# Nanobody variants against a Rarobacter polyketide cyclase/dehydrase/lipid transport protein

Target sequence: MAKFDQIETGLEPLAARDAIHDYLWGQGWTVTQNGPWEADVERGSLGATALLGPFAGAGKHHVKFRMQVFATPGGVAAVRFQRFTGGDIGNKGAGRAAEIFAETVTEIAKQFGA

Starting nanobody (VHH), numbered sequentially along the chain: EVQLVESGGGLVQAGGSLRLSCAASGFTISDLQGTWYRQAPGKEREWVAAILERDRTLYADSVKGRFTISRDNSKNTVYLQMNSLKPEDTAVYYCNVGPYGKIPGAEEYWGQGTQVTVSS

Predicted structure:
Amino acid sequence: MAKFDQIETGLEPLAARDAIHDYLWGQGWTVTQNGPWEADVERGSLGATALLGPFAGAGKHHVKFRMQVFATPGGVAAVRFQRFTGGDIGNKGAGRAAEIFAETVTEIAKQFGA
Amino acid sequence: EVQLVESGGGLVQAGGSLRLSCAASGFTISDLQGTWYRQAPGKEREWVAAILERDRTLYADSVKGRFTISRDNSKNTVYLQMNSLKPEDTAVYYCNVGPYGKIPGAEEYWGQGTQVTVSS
Repeated sequence: MAKFDQIETGLEPLAARDAIHDYLWGQGWTVTQNGPWEADVERGSLGATALLGPFAGAGKHHVKFRMQVFATPGGVAAVRFQRFTGGDIGNKGAGRAAEIFAETVTEIAKQFGA
Repeated sequence: EVQLVESGGGLVQAGGSLRLSCAASGFTISDLQGTWYRQAPGKEREWVAAILERDRTLYADSVKGRFTISRDNSKNTVYLQMNSLKPEDTAVYYCNVGPYGKIPGAEEYWGQGTQVTVSS
């Protein structure tokens, strides 16, 4: 079963999408849209993460996740986040990448969660 | 019976225009999301544009400013107006219709596709 985190928002789907995309862009993430309700979100580099491990700055660790916006019956959005772990093998900074992902989702939940 | 039928594709020279249509039958599109995707030979399917609730629109960066998605509820049809066409726009274009937002288990409908070929 794929691991993911989910946030219940009080925002309609487009508003939730836009607000969270804007937040991520403002924090230095690259957001690549695969469709109207799905984006891949990425920052850092595998090279820096692999070489520097936990000593790399937060913005230099490679972190990539998928964000999906779902409509719920009440007309508001739920947003699912799932981290890509394909670059973790042999990577000293893999634990820090997982922490950055969890911190990012926690902050999104704090700002946009119902 | 539910159907989506794309039409309007063809051969056009670079810089030209085409208008694609996606006509729905068996259901009403006015409360639904319309989305265009395209797929060139040997490439993964690529999102192009979406028309949402209240006719709000979204575009992929590669087509923004050149393509316009729209809807005519009286004809139960979604359109894609493609201007300033480039050879890299060559692909089969597919229409998709479904609920606003991603809803697990909800039905989405796909058309069969219409070929667009842009010659240089």

Nothing was measured experimentally; every structure and outcome here is a computed prediction.

1. With Lys102→Tyr in CDR3, the binder was predicted to hold the target about as firmly as the starting design, which remained the parent. Lys102 had rested against target Phe70 and formed backbone-to-backbone hydrogen bonds with target Val69 and Ala71. Tyrosine preserved this arrangement, as most side chains could when the bonding uses main-chain atoms. It also reached target Gln68, to no evident benefit.

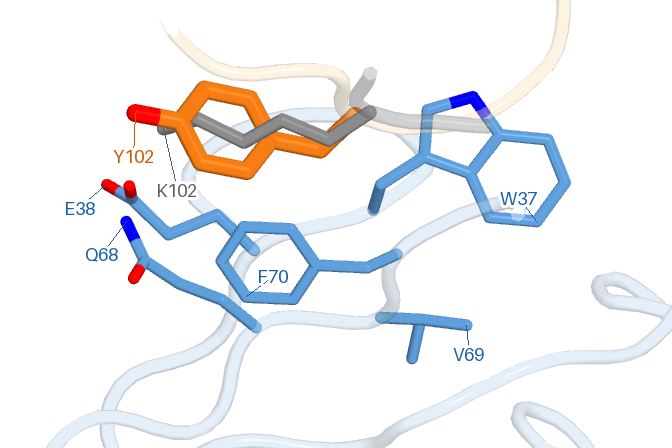
Binder Lys102→Tyr, with the old side chain in gray, the new one in orange, and target Trp37, Glu38, Gln68, Val69 and Phe70 in blue. Throughout, dashed lines are the polar contacts of just the one model drawn; the text goes by what most predictions agree on, which may be fewer bonds.

2. Swapping in Pro104→His in CDR3 left predicted binding much like the parent's, and the replacement was not kept. Proline had lain against target Phe70, whereas histidine found no lasting partner. That contact therefore appeared dispensable in this background.

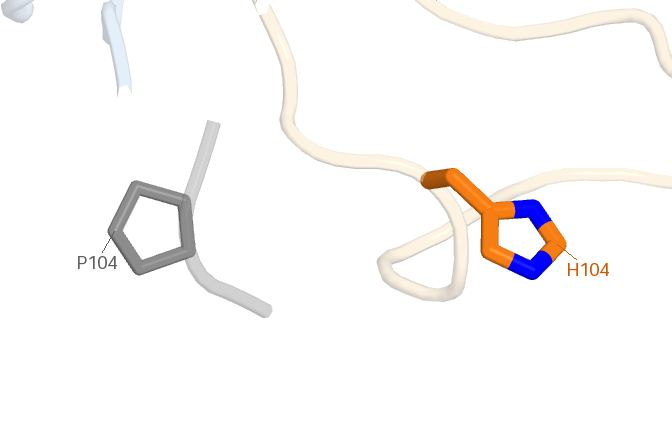
Binder Pro104→His, with the parent overlaid on the new pose and no target residue near enough to draw.

3. Variant Tyr100→Pro, in CDR3, gave a predicted affinity loss and was dropped. Both residues only grazed target Trp37 and Ala71, but elsewhere the salt bridge from binder Arg56 to target Glu12 disappeared. Proline restricts the backbone and may have shifted how the binder sat.

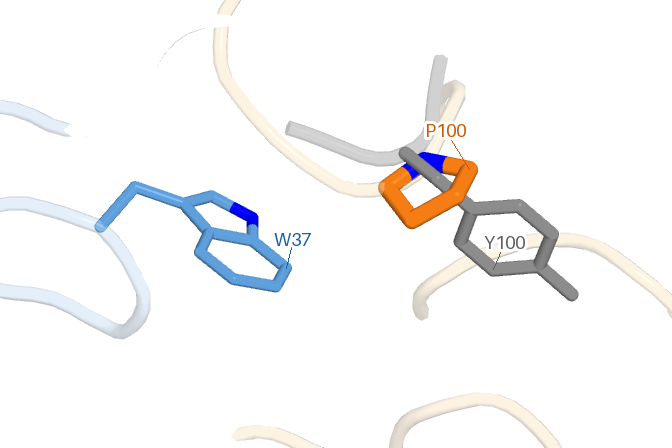
Binder Tyr100→Pro beside target Trp37.

4. The Ile103→Val variant's predicted affinity for the target increased, and it became the parent. This CDR3 isoleucine had pressed against target Ala71, which the shorter valine only brushed, so the local contact did not explain the gain. The loop may have settled differently: in the new parent, binder Tyr100 lay against target Pro13 and Trp37 and hydrogen-bonded to target Glu12 and the Leu14 backbone.

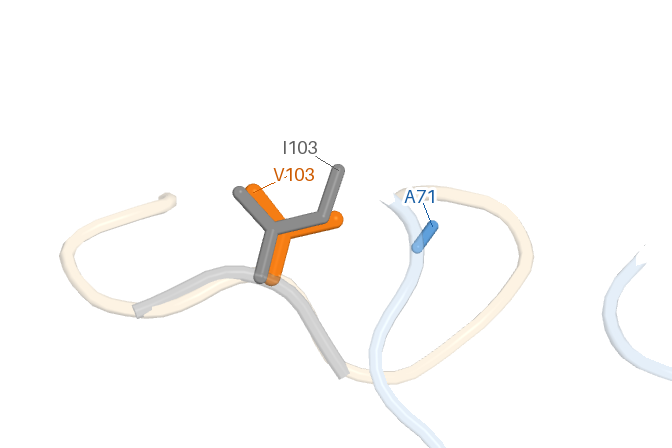
Binder Ile103→Val beside target Ala71.

5. With Arg56→Pro in CDR2, the binder was predicted to hold the target less firmly, and the parent stood. Proline still touched target Leu14 but had no charge to maintain arginine's salt bridge with target Glu12. New contacts from binder Gln33, Tyr100 and Lys102, to target Pro36, Leu14 and Trp37 respectively, apparently did not compensate.

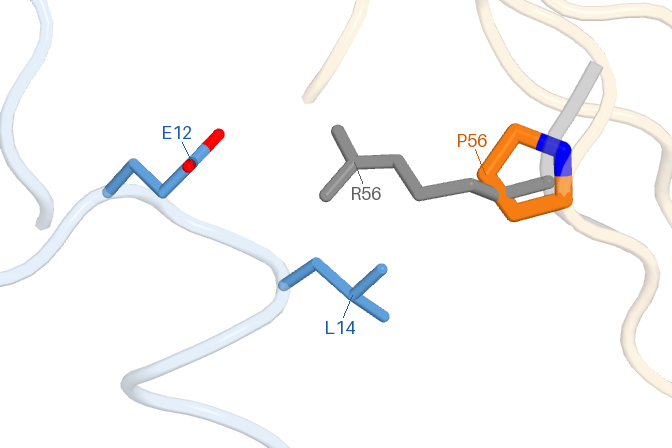
Binder Arg56→Pro with target Glu12 and Leu14.

6. Swapping in Tyr100→Ala produced a weaker binder in the prediction, and it was set aside. Alanine gave up the hydrogen bonds to target Glu12 and Leu14 and the ring's packing against target Pro13 and Trp37, leaving only glancing contact with Trp37 and Ala71. Binder Lys102 gained contact with target Trp37 and a salt bridge to target Glu38, but a methyl group at position 100 was probably too small to fill the vacated space.

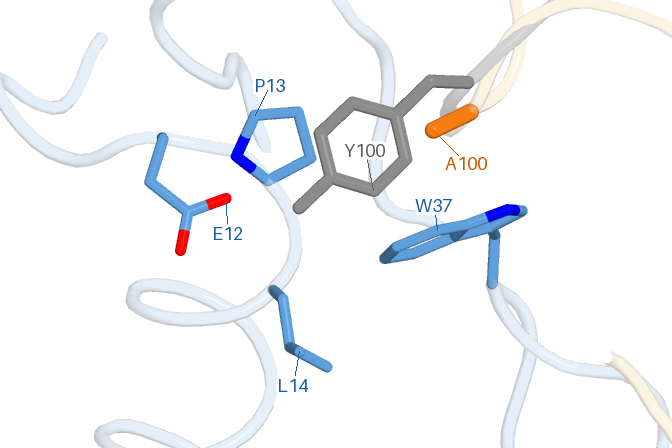
Binder Tyr100→Ala with target Glu12, Pro13, Leu14 and Trp37.

7. The variant combining Leu52→Gly in CDR2 with Pro104→Ala showed a large predicted affinity loss and was discarded. In the parent, Leu52 had covered target Leu14 and Trp37 while Pro104 met target Phe70; the variant could not be placed reliably on the target. Since position 104 had tolerated histidine, removal of the hydrophobic leucine side chain was the likelier cause, although neither replacement was tested alone.

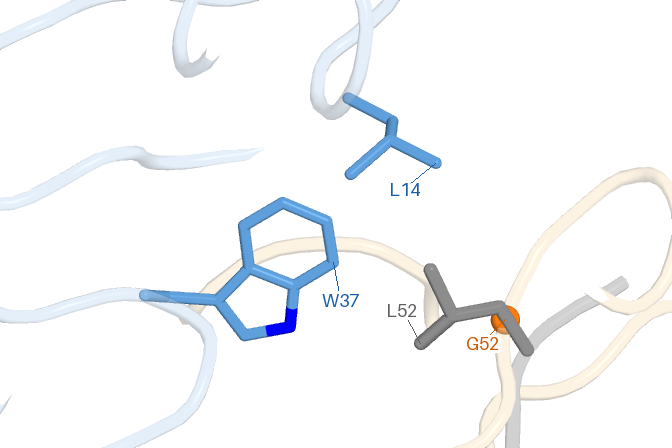
Binder Leu52→Gly with target Leu14 and Trp37.

8. For the variant carrying Leu52→Ser and Arg56→Tyr, predicted affinity decreased sharply, and the parent was retained. No dependable binding pose emerged. A small polar serine would be a poor match for target Leu14 and Trp37, and a neutral tyrosine could not form the salt bridge to target Glu12. Either or both could have been responsible.

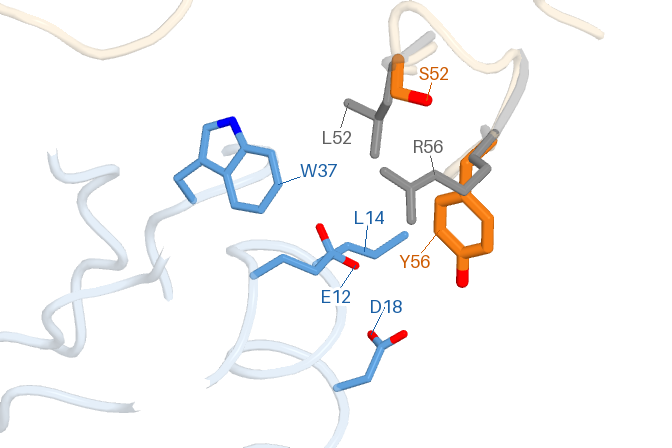
Binder Leu52→Ser and Arg56→Tyr, overlaid on the parent's pose, with target Glu12, Leu14, Asp18 and Trp37.

9. With Arg56→Ile, the modelled binder held the target less firmly, and the replacement was dropped. Like proline, isoleucine kept the contact with target Leu14 and lost the salt bridge to target Glu12. The same result without proline's backbone constraint suggested that the positive charge mattered here.

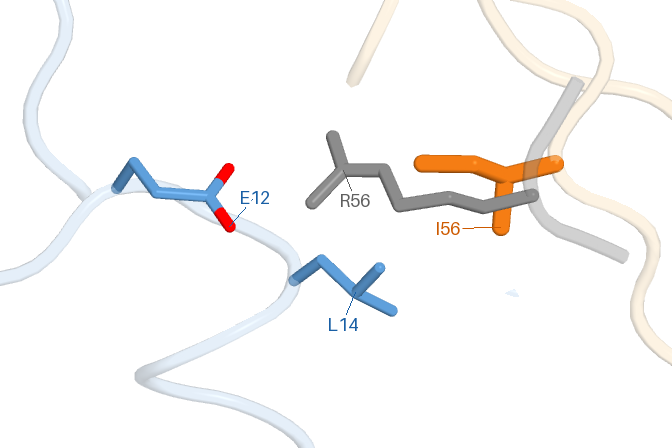
Binder Arg56→Ile with target Glu12 and Leu14.

10. Swapping in Gln33→Met in CDR1 together with Lys102→Pro made the binder much weaker by prediction, and neither was kept. Methionine touched target Pro36 and Trp37 but lacked glutamine's hydrogen bond to Trp37. Proline lay against target Trp37, Val69 and Phe70 and kept the backbone bond to Ala71, but lost the Gln68 contact and the bond to Val69, the latter consistent with its missing amide hydrogen. Binder Arg56 also lost its salt bridge to target Glu12, and binder Pro104 left target Phe70. The effects of the two replacements could not be separated.

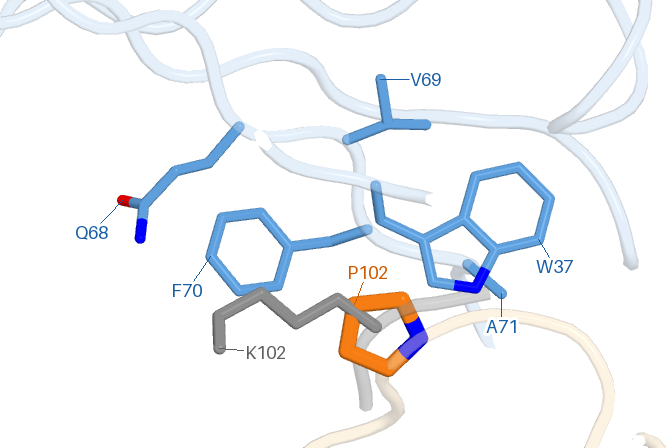
Binder Lys102→Pro with target Trp37, Gln68, Val69, Phe70 and Ala71.

11. Variant Tyr100→Lys gave a large predicted affinity loss and was rejected. Tyrosine had engaged target Glu12, Pro13, Leu14 and Trp37, but the variant's placement was too uncertain to assign contacts. Although Glu12 offered a possible partner, a charged group may have been costly to bury beside the nonpolar proline and tryptophan rings.

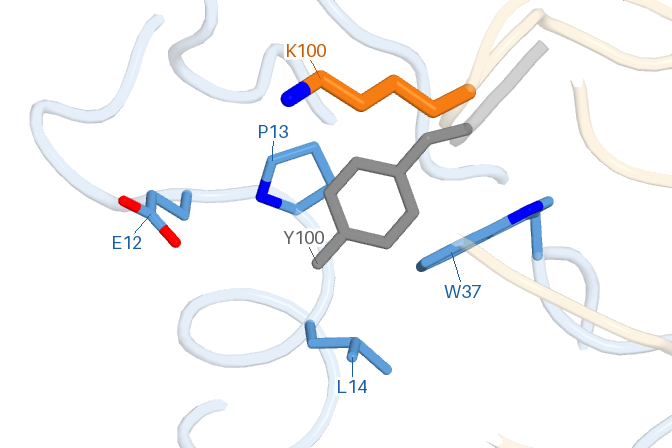
Binder Tyr100→Lys with target Glu12, Pro13, Leu14 and Trp37.

12. For the variant with Ala50→Leu in CDR2 and Gly101→Val in CDR3, computed affinity fell steeply, leaving the parent unchanged. Ala50 had sat against target Pro36, and Gly101 had skimmed target Pro13, Trp37, Val69 and Ala71. The variant yielded no trustworthy pose. Added bulk at either site may have crowded the interface, or the loop may have needed glycine's flexibility.

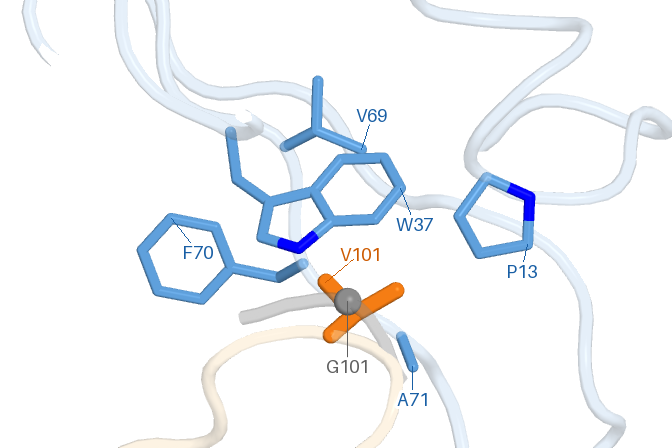
Binder Gly101→Val with target Pro13, Trp37, Val69, Phe70 and Ala71.

13. With Leu58→Met in CDR2 and Val103→Thr, the binder was predicted to hold the target far less firmly, and the pair was discarded. Methionine retained leucine's contacts with target Arg17 and Pro36 but not Leu14, while threonine, like valine, scarcely reached target Ala71. Elsewhere, binder Arg56 lost its salt bridge to target Glu12, and binder Lys102 lost its contact with target Gln68 and its backbone bond to target Val69. This suggested a wider shift in the interface, which could not be assigned to either replacement.

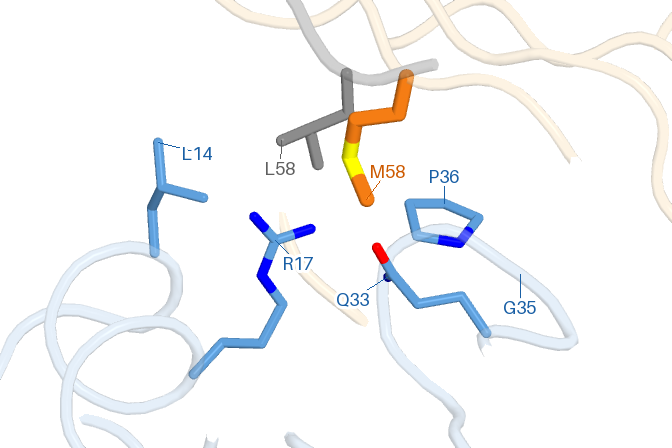
Binder Leu58→Met with target Leu14, Arg17, Gln33, Gly35 and Pro36.

14. Swapping in Lys102→Ile produced a binder predicted to be stronger, which became the parent. Isoleucine kept the backbone bonds to target Val69 and Ala71 and the contacts with Gln68 and Phe70, and added packing against target Trp37 and Val69. Binder Thr35 also came into contact with target Pro36. A compact, branched hydrophobic side chain seemed to fit this surface more closely than lysine or tyrosine had.

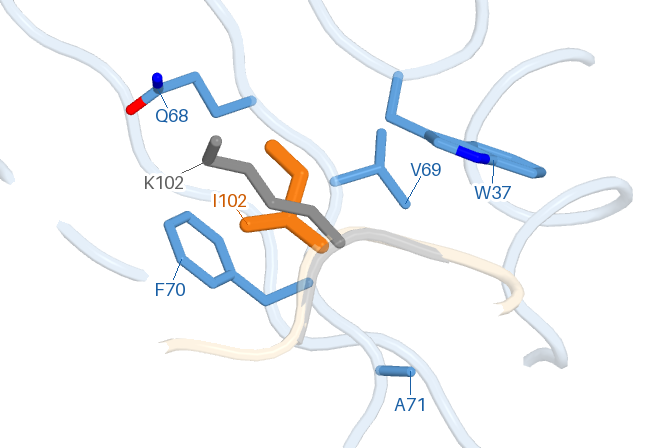
Binder Lys102→Ile with target Trp37, Gln68, Val69, Phe70 and Ala71.

15. The variant pairing Leu58→Ile with Tyr100→Val gave a predicted affinity gain, and both were carried forward. Ile58 stayed against target Arg17 and Pro36 but no longer reached Leu14. Val100 touched only target Trp37, giving up tyrosine's hydrogen bonds and its contact with target Pro13. These lost contacts did not account for the gain. Side chains branched at the beta carbon may have steadied the local backbone, but neither replacement was isolated.

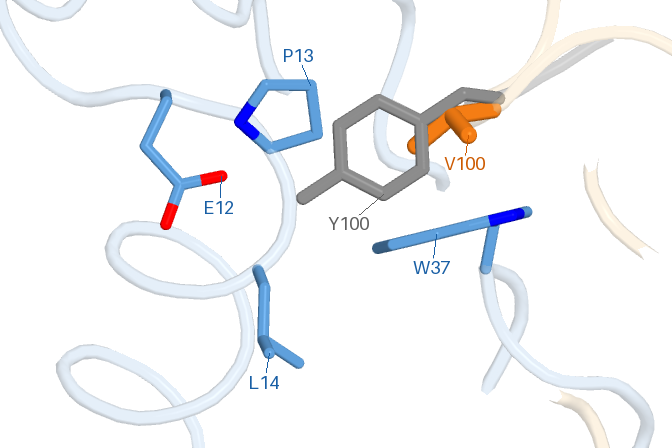
Binder Tyr100→Val with target Glu12, Pro13, Leu14 and Trp37.

16. The Val100→Leu variant's predicted affinity decreased greatly, so valine was retained. Both residues rested against target Trp37, and the contacts offered no explanation. Leucine is longer and branches farther from the backbone, which suggested that shape mattered here beyond hydrophobicity alone.

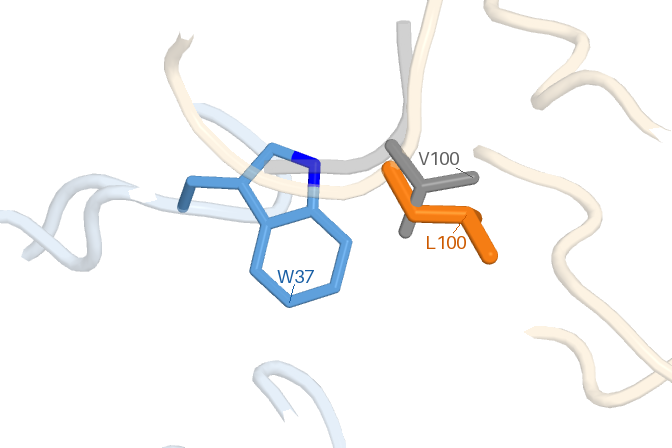
Binder Val100→Leu beside target Trp37.

The best design was variant 15, which carried Leu58→Ile, Tyr100→Val, Lys102→Ile and Ile103→Val. It was predicted to bind far better than the starting nanobody, with a confidently modelled interface.

Final sequence: EVQLVESGGGLVQAGGSLRLSCAASGFTISDLQGTWYRQAPGKEREWVAAILERDRTIYADSVKGRFTISRDNSKNTVYLQMNSLKPEDTAVYYCNVGPVGIVPGAEEYWGQGTQVTVSS

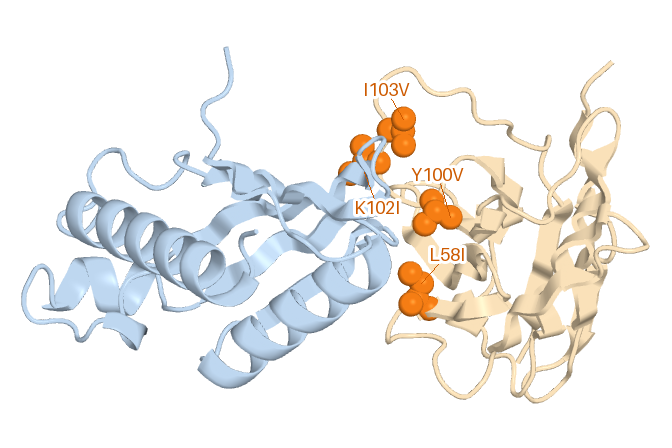
The whole final complex, with the target in pale blue, the binder in pale orange and the side chains that differ from the start as orange spheres.

The predictions favored a binder that surrounded target Leu14, Pro36 and Trp37 with closely fitting, largely nonpolar side chains. Binder Thr35, Ala50, Ile58 and framework Trp47 gathered around target Pro36, and binder Leu52 spanned target Leu14 and Trp37. Binder Gln33, Val100 and Ile102 also met Trp37, with the glutamine supplying a hydrogen bond. In CDR3, the preferred residues were valine at 100 (tested alongside Ile58), valine at 103, and isoleucine at 102, whose backbone paired with the target strand at Val69 and Ala71. In CDR2, a positively charged arginine at 56 was favored opposite target Glu12. Binder Glu53 placed a like charge near that same glutamate, but was never varied.

The predictions argued against uncharged replacements at binder position 56 and against proline, alanine, lysine or leucine at 100, while position 104 tolerated histidine. On the less certain evidence of paired replacements, they also disfavored shrinking Leu52, enlarging Ala50 or Gly101, and placing methionine at 33 or 58, proline at 102 or threonine at 103.